Researcher: The target is a DUF4177 domain-containing protein from Actinomycetota: MQRYTYKVVEVREKLLGGKMSGDKLEKLLNDHAEDGWQLKAITSAEVKGRVGPGGVDGLLVTFERPVQ

The starting nanobody, numbered sequentially along its chain, is: QVQLVESGGGLVQAGGSLRLSCAVSGRADSVDVSGWFRQAPGKEREFVAGIYWDTGSTYVADSAKGRFTISRDNAKNSVYLQMDSLKPEDTALYYCAATDYYDSTISPSPRLWLYWGQGTQVTVSS

Modeller: Every structure here, like every gain or loss in binding, is a computational estimate rather than a measurement.

Researcher: The first step changes the binder's aspartate 54 to isoleucine in CDR2 and tyrosine 101 to aspartate in CDR3. What happens?

Modeller: The variant ranks lower than the start. Asp54 forms a salt bridge with target Lys48, while Tyr101 rests against target Val9, Leu28 and His32. The variant cannot be placed reliably, but losing the bridge and putting a charge on that largely nonpolar patch could both be costly.

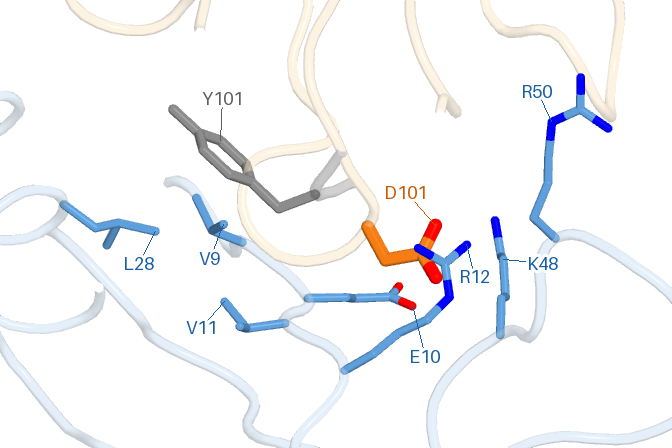
Tyrosine 101 to aspartate, overlaid on the earlier pose, with the old side chain gray, the new one orange, and target residues including Val9 and Leu28 blue. These views use one predicted model apiece and draw its polar contacts as dashes; the text goes by what most predictions agree on, which may be fewer bonds.

Researcher: What about serine 109 to asparagine with arginine 111 to leucine, both in CDR3?

Modeller: That pair is predicted to diminish binding. Ser109 hydrogen-bonds to target Asp35, and Arg111 forms a salt bridge with it while lying against target Asp31 and Glu34. The new contacts are uncertain, though leucine has no charge to complement this acidic helix.

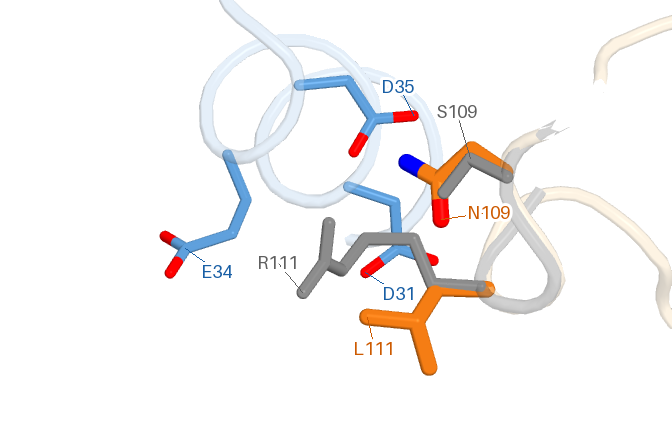
Arginine 111 to leucine and serine 109 to asparagine, overlaid on the earlier pose beside target Asp31, Glu34 and Asp35.

Researcher: And serine 30 to proline in CDR1, with tyrosine 102 to valine and serine 104 to asparagine in CDR3?

Modeller: Together they are computed to be unfavorable. Tyr102 and Ser104 pair backbone to backbone with Glu10 and Val8 on a target strand, whereas Ser30 only grazes the target. The changes may disturb that pairing or the shape of CDR1, but there is no dependable structure to tell.

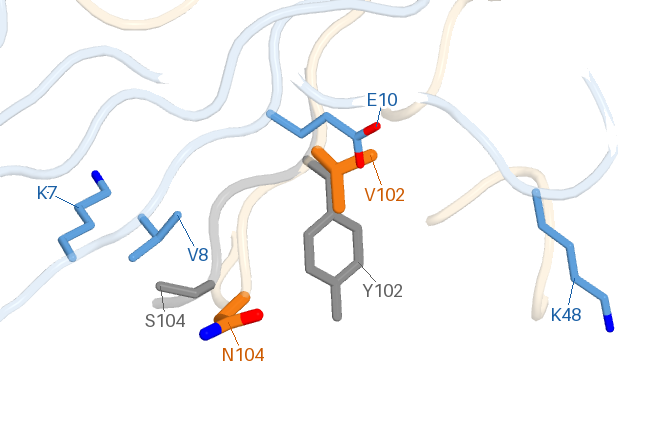
Tyrosine 102 to valine and serine 104 to asparagine, near target Val8, Glu10 and Lys48.

Researcher: Next come alanine 28 to tryptophan in CDR1, tyrosine 101 to phenylalanine and tyrosine 102 to lysine.

Modeller: This ranks higher and becomes the best design so far. Ala28 hardly reaches target Arg50, but Trp28 lies against it and hydrogen-bonds to it through the backbone. Phe101 covers the same patch as tyrosine. Lys102 keeps the pairing with target Glu10, although the bonds from binder positions 102 and 54 to target Lys48 disappear. Binder Asp103 gains a hydrogen bond to target His32. A broad ring suits arginine's flat charged group, but no single change can take the credit.

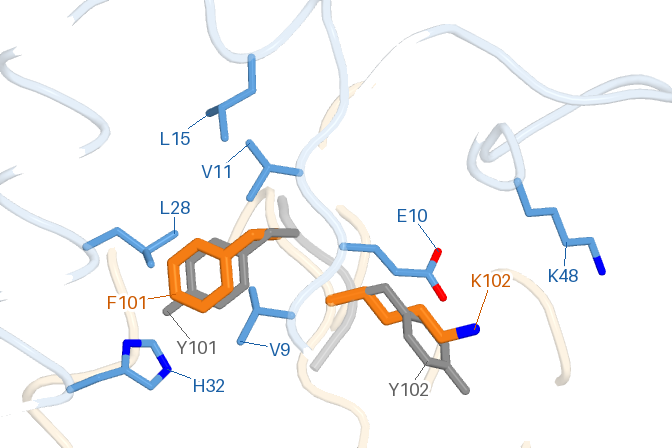
Tyrosine 101 to phenylalanine and tyrosine 102 to lysine, among target Val9, Glu10, Leu28, His32 and Lys48.

Researcher: On that design, what do aspartate 29 to glycine, valine 31 to isoleucine and serine 109 to alanine do?

Modeller: The result is predicted to bind worse. In CDR1, Asp29 only brushes target Arg50, while Val31 bonds to it through the backbone. No trustworthy arrangement emerges for the variant. Glycine might loosen the loop, and alanine lacks the hydroxyl that Ser109 offers target Asp35.

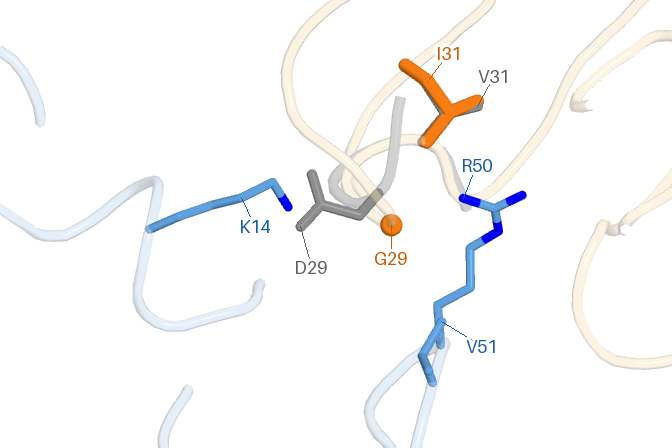
Aspartate 29 to glycine and valine 31 to isoleucine, near target Lys14, Arg50 and Val51.

Researcher: What about serine 109 to glycine alone?

Modeller: It ranks lower. Its contacts are unresolved, but losing the hydrogen bond to target Asp35 is a plausible cause, as is added flexibility in CDR3.

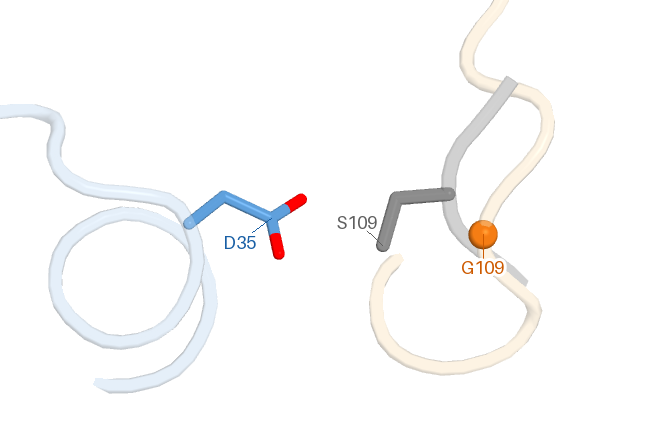
Serine 109 to glycine, beside target Asp35.

Researcher: And phenylalanine 101 to lysine?

Modeller: That is predicted to bind far worse. The ring covers target Val9, Leu28 and His32, and with lysine the complex cannot be modelled with confidence. Burying a charge there is probably expensive, which also fits the earlier step with aspartate.

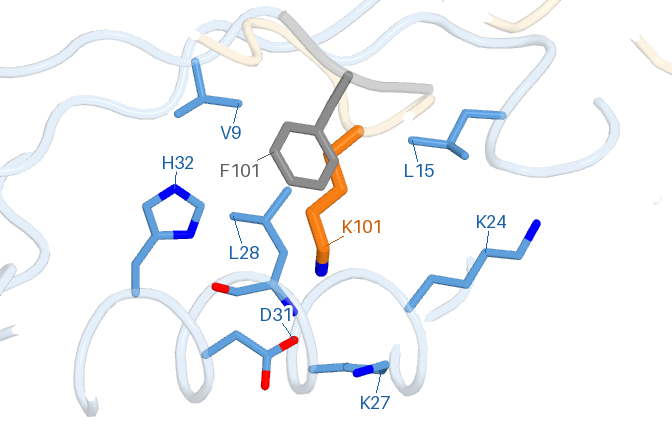
Phenylalanine 101 to lysine, overlaid on the earlier pose near target Val9, Leu28 and His32.

Researcher: How do serine 109 to aspartate and leucine 112 to asparagine fare in CDR3?

Modeller: They are computed to be strongly unfavorable. Leu112 sits against Asp31 and His32 of the target helix. The variant's placement is uncertain, but asparagine would offer less nonpolar surface, and Asp109 could repel target Asp35, the serine's former partner.

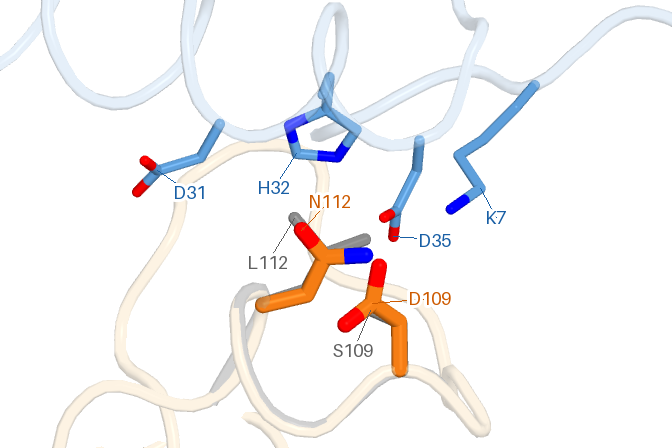
Leucine 112 to asparagine and serine 109 to aspartate, overlaid on the earlier pose by target Asp31, His32 and Asp35.

Researcher: What does lysine 102 to glycine do?

Modeller: It is predicted to diminish binding sharply. Lys102 both pairs with the backbone of target Glu10 and rests against that residue. Glycine could in principle keep the pairing, yet it yields no reliable complex. A side chain probably helps by supplying contact and keeping this stretch extended.

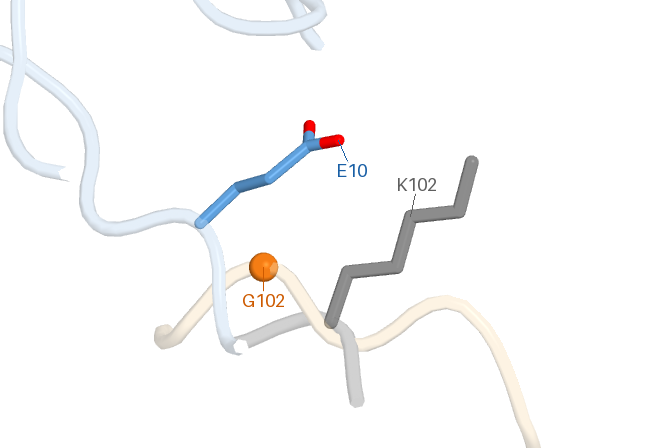
Lysine 102 to glycine, next to target Glu10.

Researcher: In CDR1, what about aspartate 32 to serine?

Modeller: The design ranks lower. Asp32 makes a salt bridge with target Arg12. Small, neutral serine presumably gives that up for little in return, though its contacts cannot be established.

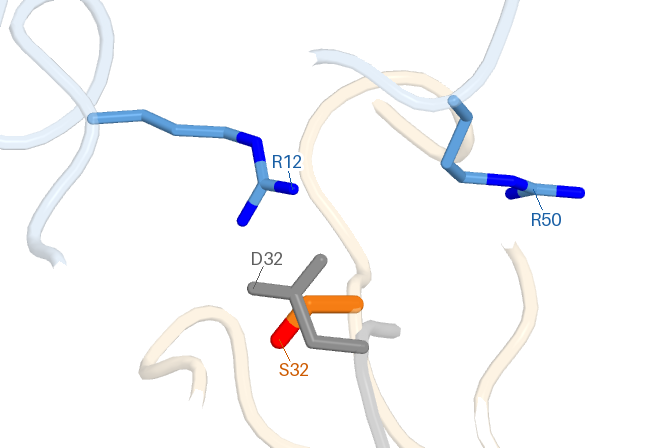
Aspartate 32 to serine, near target Arg12 and Arg50.

Researcher: And aspartate 32 to leucine?

Modeller: This change is predicted to boost binding and is carried forward. The salt bridge goes, but Leu32 settles against both Arg12 and Arg50 of the target. Arginine has a hydrocarbon stem as well as a charged tip. The contrast with serine suggests that enough nonpolar contact can more than repay the lost charge pair.

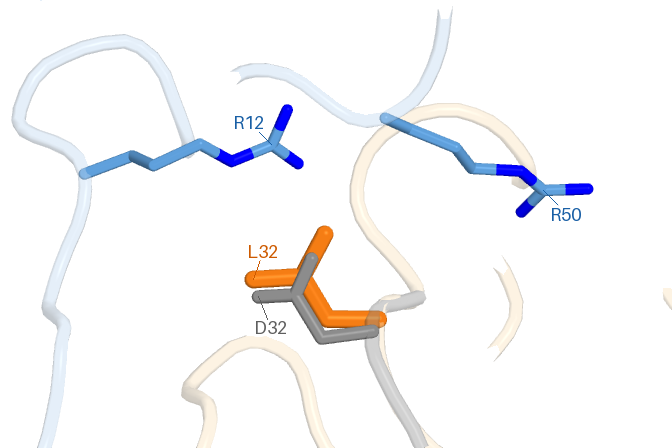
Aspartate 32 to leucine, near target Arg12 and Arg50.

Researcher: The next step combines tryptophan 28 to tyrosine with serine 104 to threonine.

Modeller: That combination is computed to be unfavorable. Thr104 preserves the hydrogen bonds to target Val8 and adds contact with it. Tyr28 keeps its backbone bond to target Arg50 but no longer lies against it. Binder Val31 also loses its bond to that arginine, and binder Asp103 its contact with target Val9. The smaller ring may be responsible, but the changes are not separated.

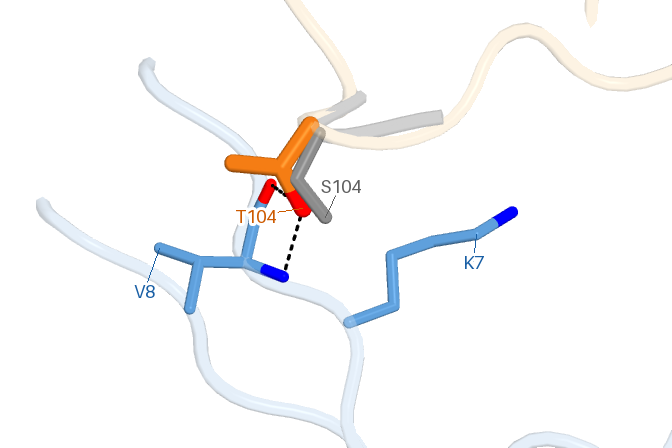
Serine 104 to threonine, beside target Lys7 and Val8.

Researcher: What happens with arginine 111 to lysine?

Modeller: It is predicted to bind worse. Arg111 spans target Asp31, Glu34 and Asp35, with a salt bridge to Asp35. Lys111 touches and bridges only Glu34, and binder Asp29 loses a backbone bond to target Arg12. Positive charge alone seems insufficient, perhaps because arginine's wider head covers more of the helix.

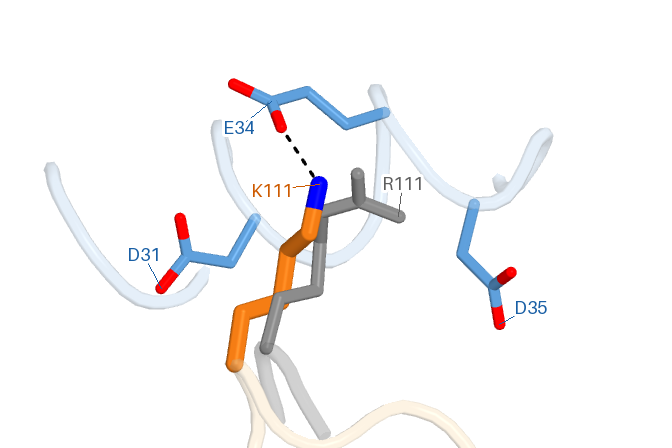
Arginine 111 to lysine, with target Asp31, Glu34 and Asp35.

Researcher: And aspartate 103 to asparagine with threonine 105 to asparagine, in CDR3?

Modeller: The variant ranks far lower. Asp103 forms a salt bridge with target Lys7, touches target Val9 and hydrogen-bonds to target His32, while Thr105 only skims that lysine. Losing the charge might matter, but with paired changes and no credible structure, the cause stays open.

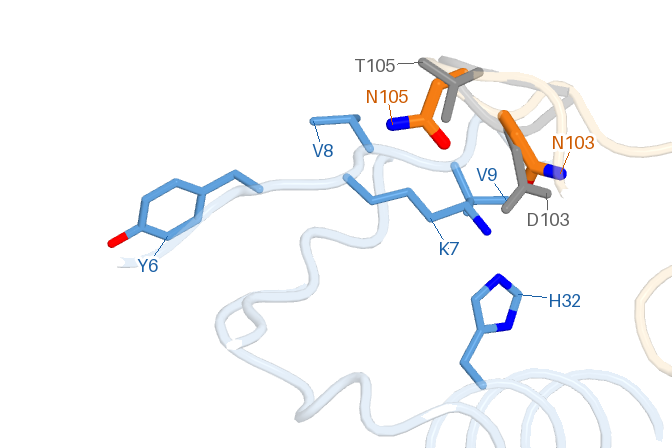
Aspartate 103 to asparagine and threonine 105 to asparagine, near target Lys7, Val9 and His32.

Researcher: Further along CDR3, what about leucine 114 to tyrosine?

Modeller: It is computed to be favorable and joins the best design so far. Leu114 scarcely meets target Lys27, whereas Tyr114 lies against it and hydrogen-bonds to target Asp31. The longer, hydroxyl-tipped side chain appears to suit both the lysine's stem and the nearby acid, outweighing a lost contact between binder Asp100 and target Leu15.

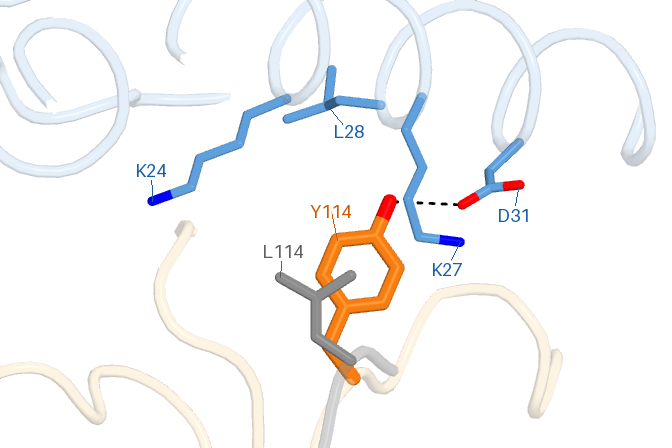
Leucine 114 to tyrosine, beside target Lys27 and Asp31.

Researcher: How about serine 30 to tyrosine with aspartate 103 to proline?

Modeller: This design is predicted to bind better, so both changes are kept. Tyr30 retains the serine's backbone bond to target Arg12 and adds contact with target Leu15. Binder Asp100 also gains a backbone bond to that arginine and regains its contact with the leucine. Pro103 gives up the aspartate's salt bridge and hydrogen bond, and only grazes the target strand.

So the charge at 103 is dispensable in this setting, and its loss alone may not explain the asparagine step. Proline might stiffen the loop usefully, or Tyr30 might be covering its cost.

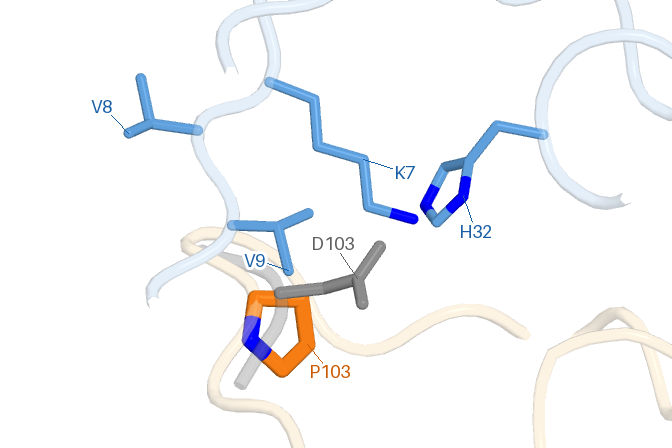
Aspartate 103 to proline, near target Lys7, Val8, Val9 and His32.

Researcher: And leucine 112 to histidine with tyrosine 114 to arginine?

Modeller: They are predicted to diminish binding greatly. His112 keeps the leucine's contacts and adds a hydrogen bond to target Asp35. Arg114, however, loses the tyrosine's hold on target Lys27 and Asp31 and brings positive charge close to target Lys24. Binder Asp100 also loses its bond to target Arg12. Repulsion and lost contact at 114 are a likely explanation, though histidine may contribute.

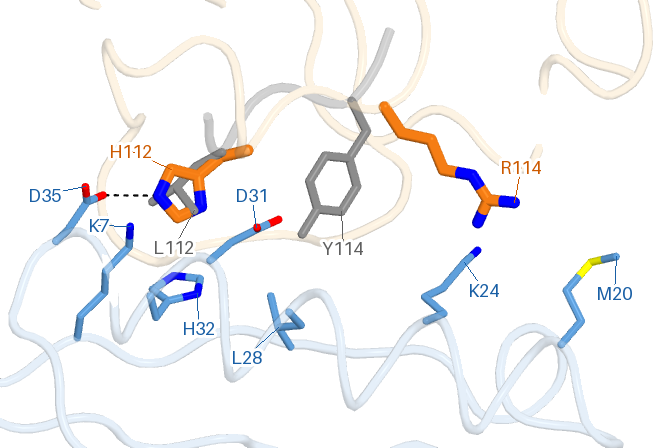
Leucine 112 to histidine and tyrosine 114 to arginine, among target Lys24, Asp31, His32 and Asp35.

Researcher: Which design is best overall?

Modeller: The one carrying Trp28, Tyr30, Leu32, Phe101, Lys102, Pro103 and Tyr114. It ranks far higher than the start, and its interface is predicted with confidence: QVQLVESGGGLVQAGGSLRLSCAVSGRWDYVLVSGWFRQAPGKEREFVAGIYWDTGSTYVADSAKGRFTISRDNAKNSVYLQMDSLKPEDTALYYCAATDFKPSTISPSPRLWYYWGQGTQVTVSS

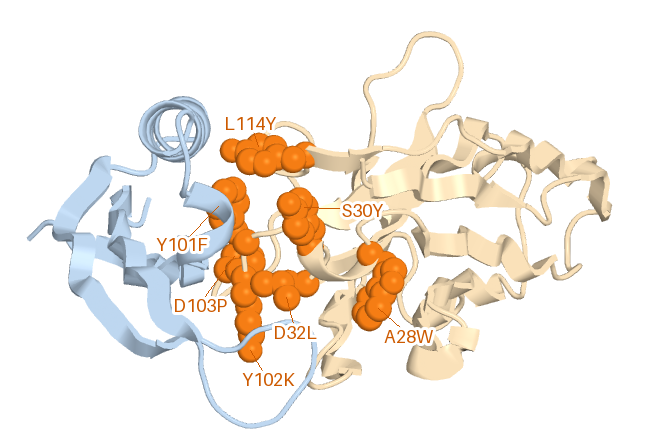
The whole final complex, with the target pale blue, the binder pale orange and side chains that differ from the start as orange spheres.

Researcher: What does this target want from a binder?

Modeller: The predictions favor a CDR3 that pairs with the target strand at Val8 and Glu10 through binder positions 104 and 102, with an aromatic ring at 101 over target Val9 and Leu28. Along the target helix, they favor the binder's Ser109 and Arg111 facing the acids, leucine at 112 and tyrosine at 114. In CDR1, they favor large aromatic or nonpolar side chains around target Arg12, Leu15 and Arg50. Leu32 has support on its own, while Trp28 and Tyr30 have it only in combinations.

They argue against a charge at 101, glycine at 102 or 109, serine at 32 and even a like-charged replacement of Arg111. Positive charge at 114, close to target Lys24, is probably also best avoided.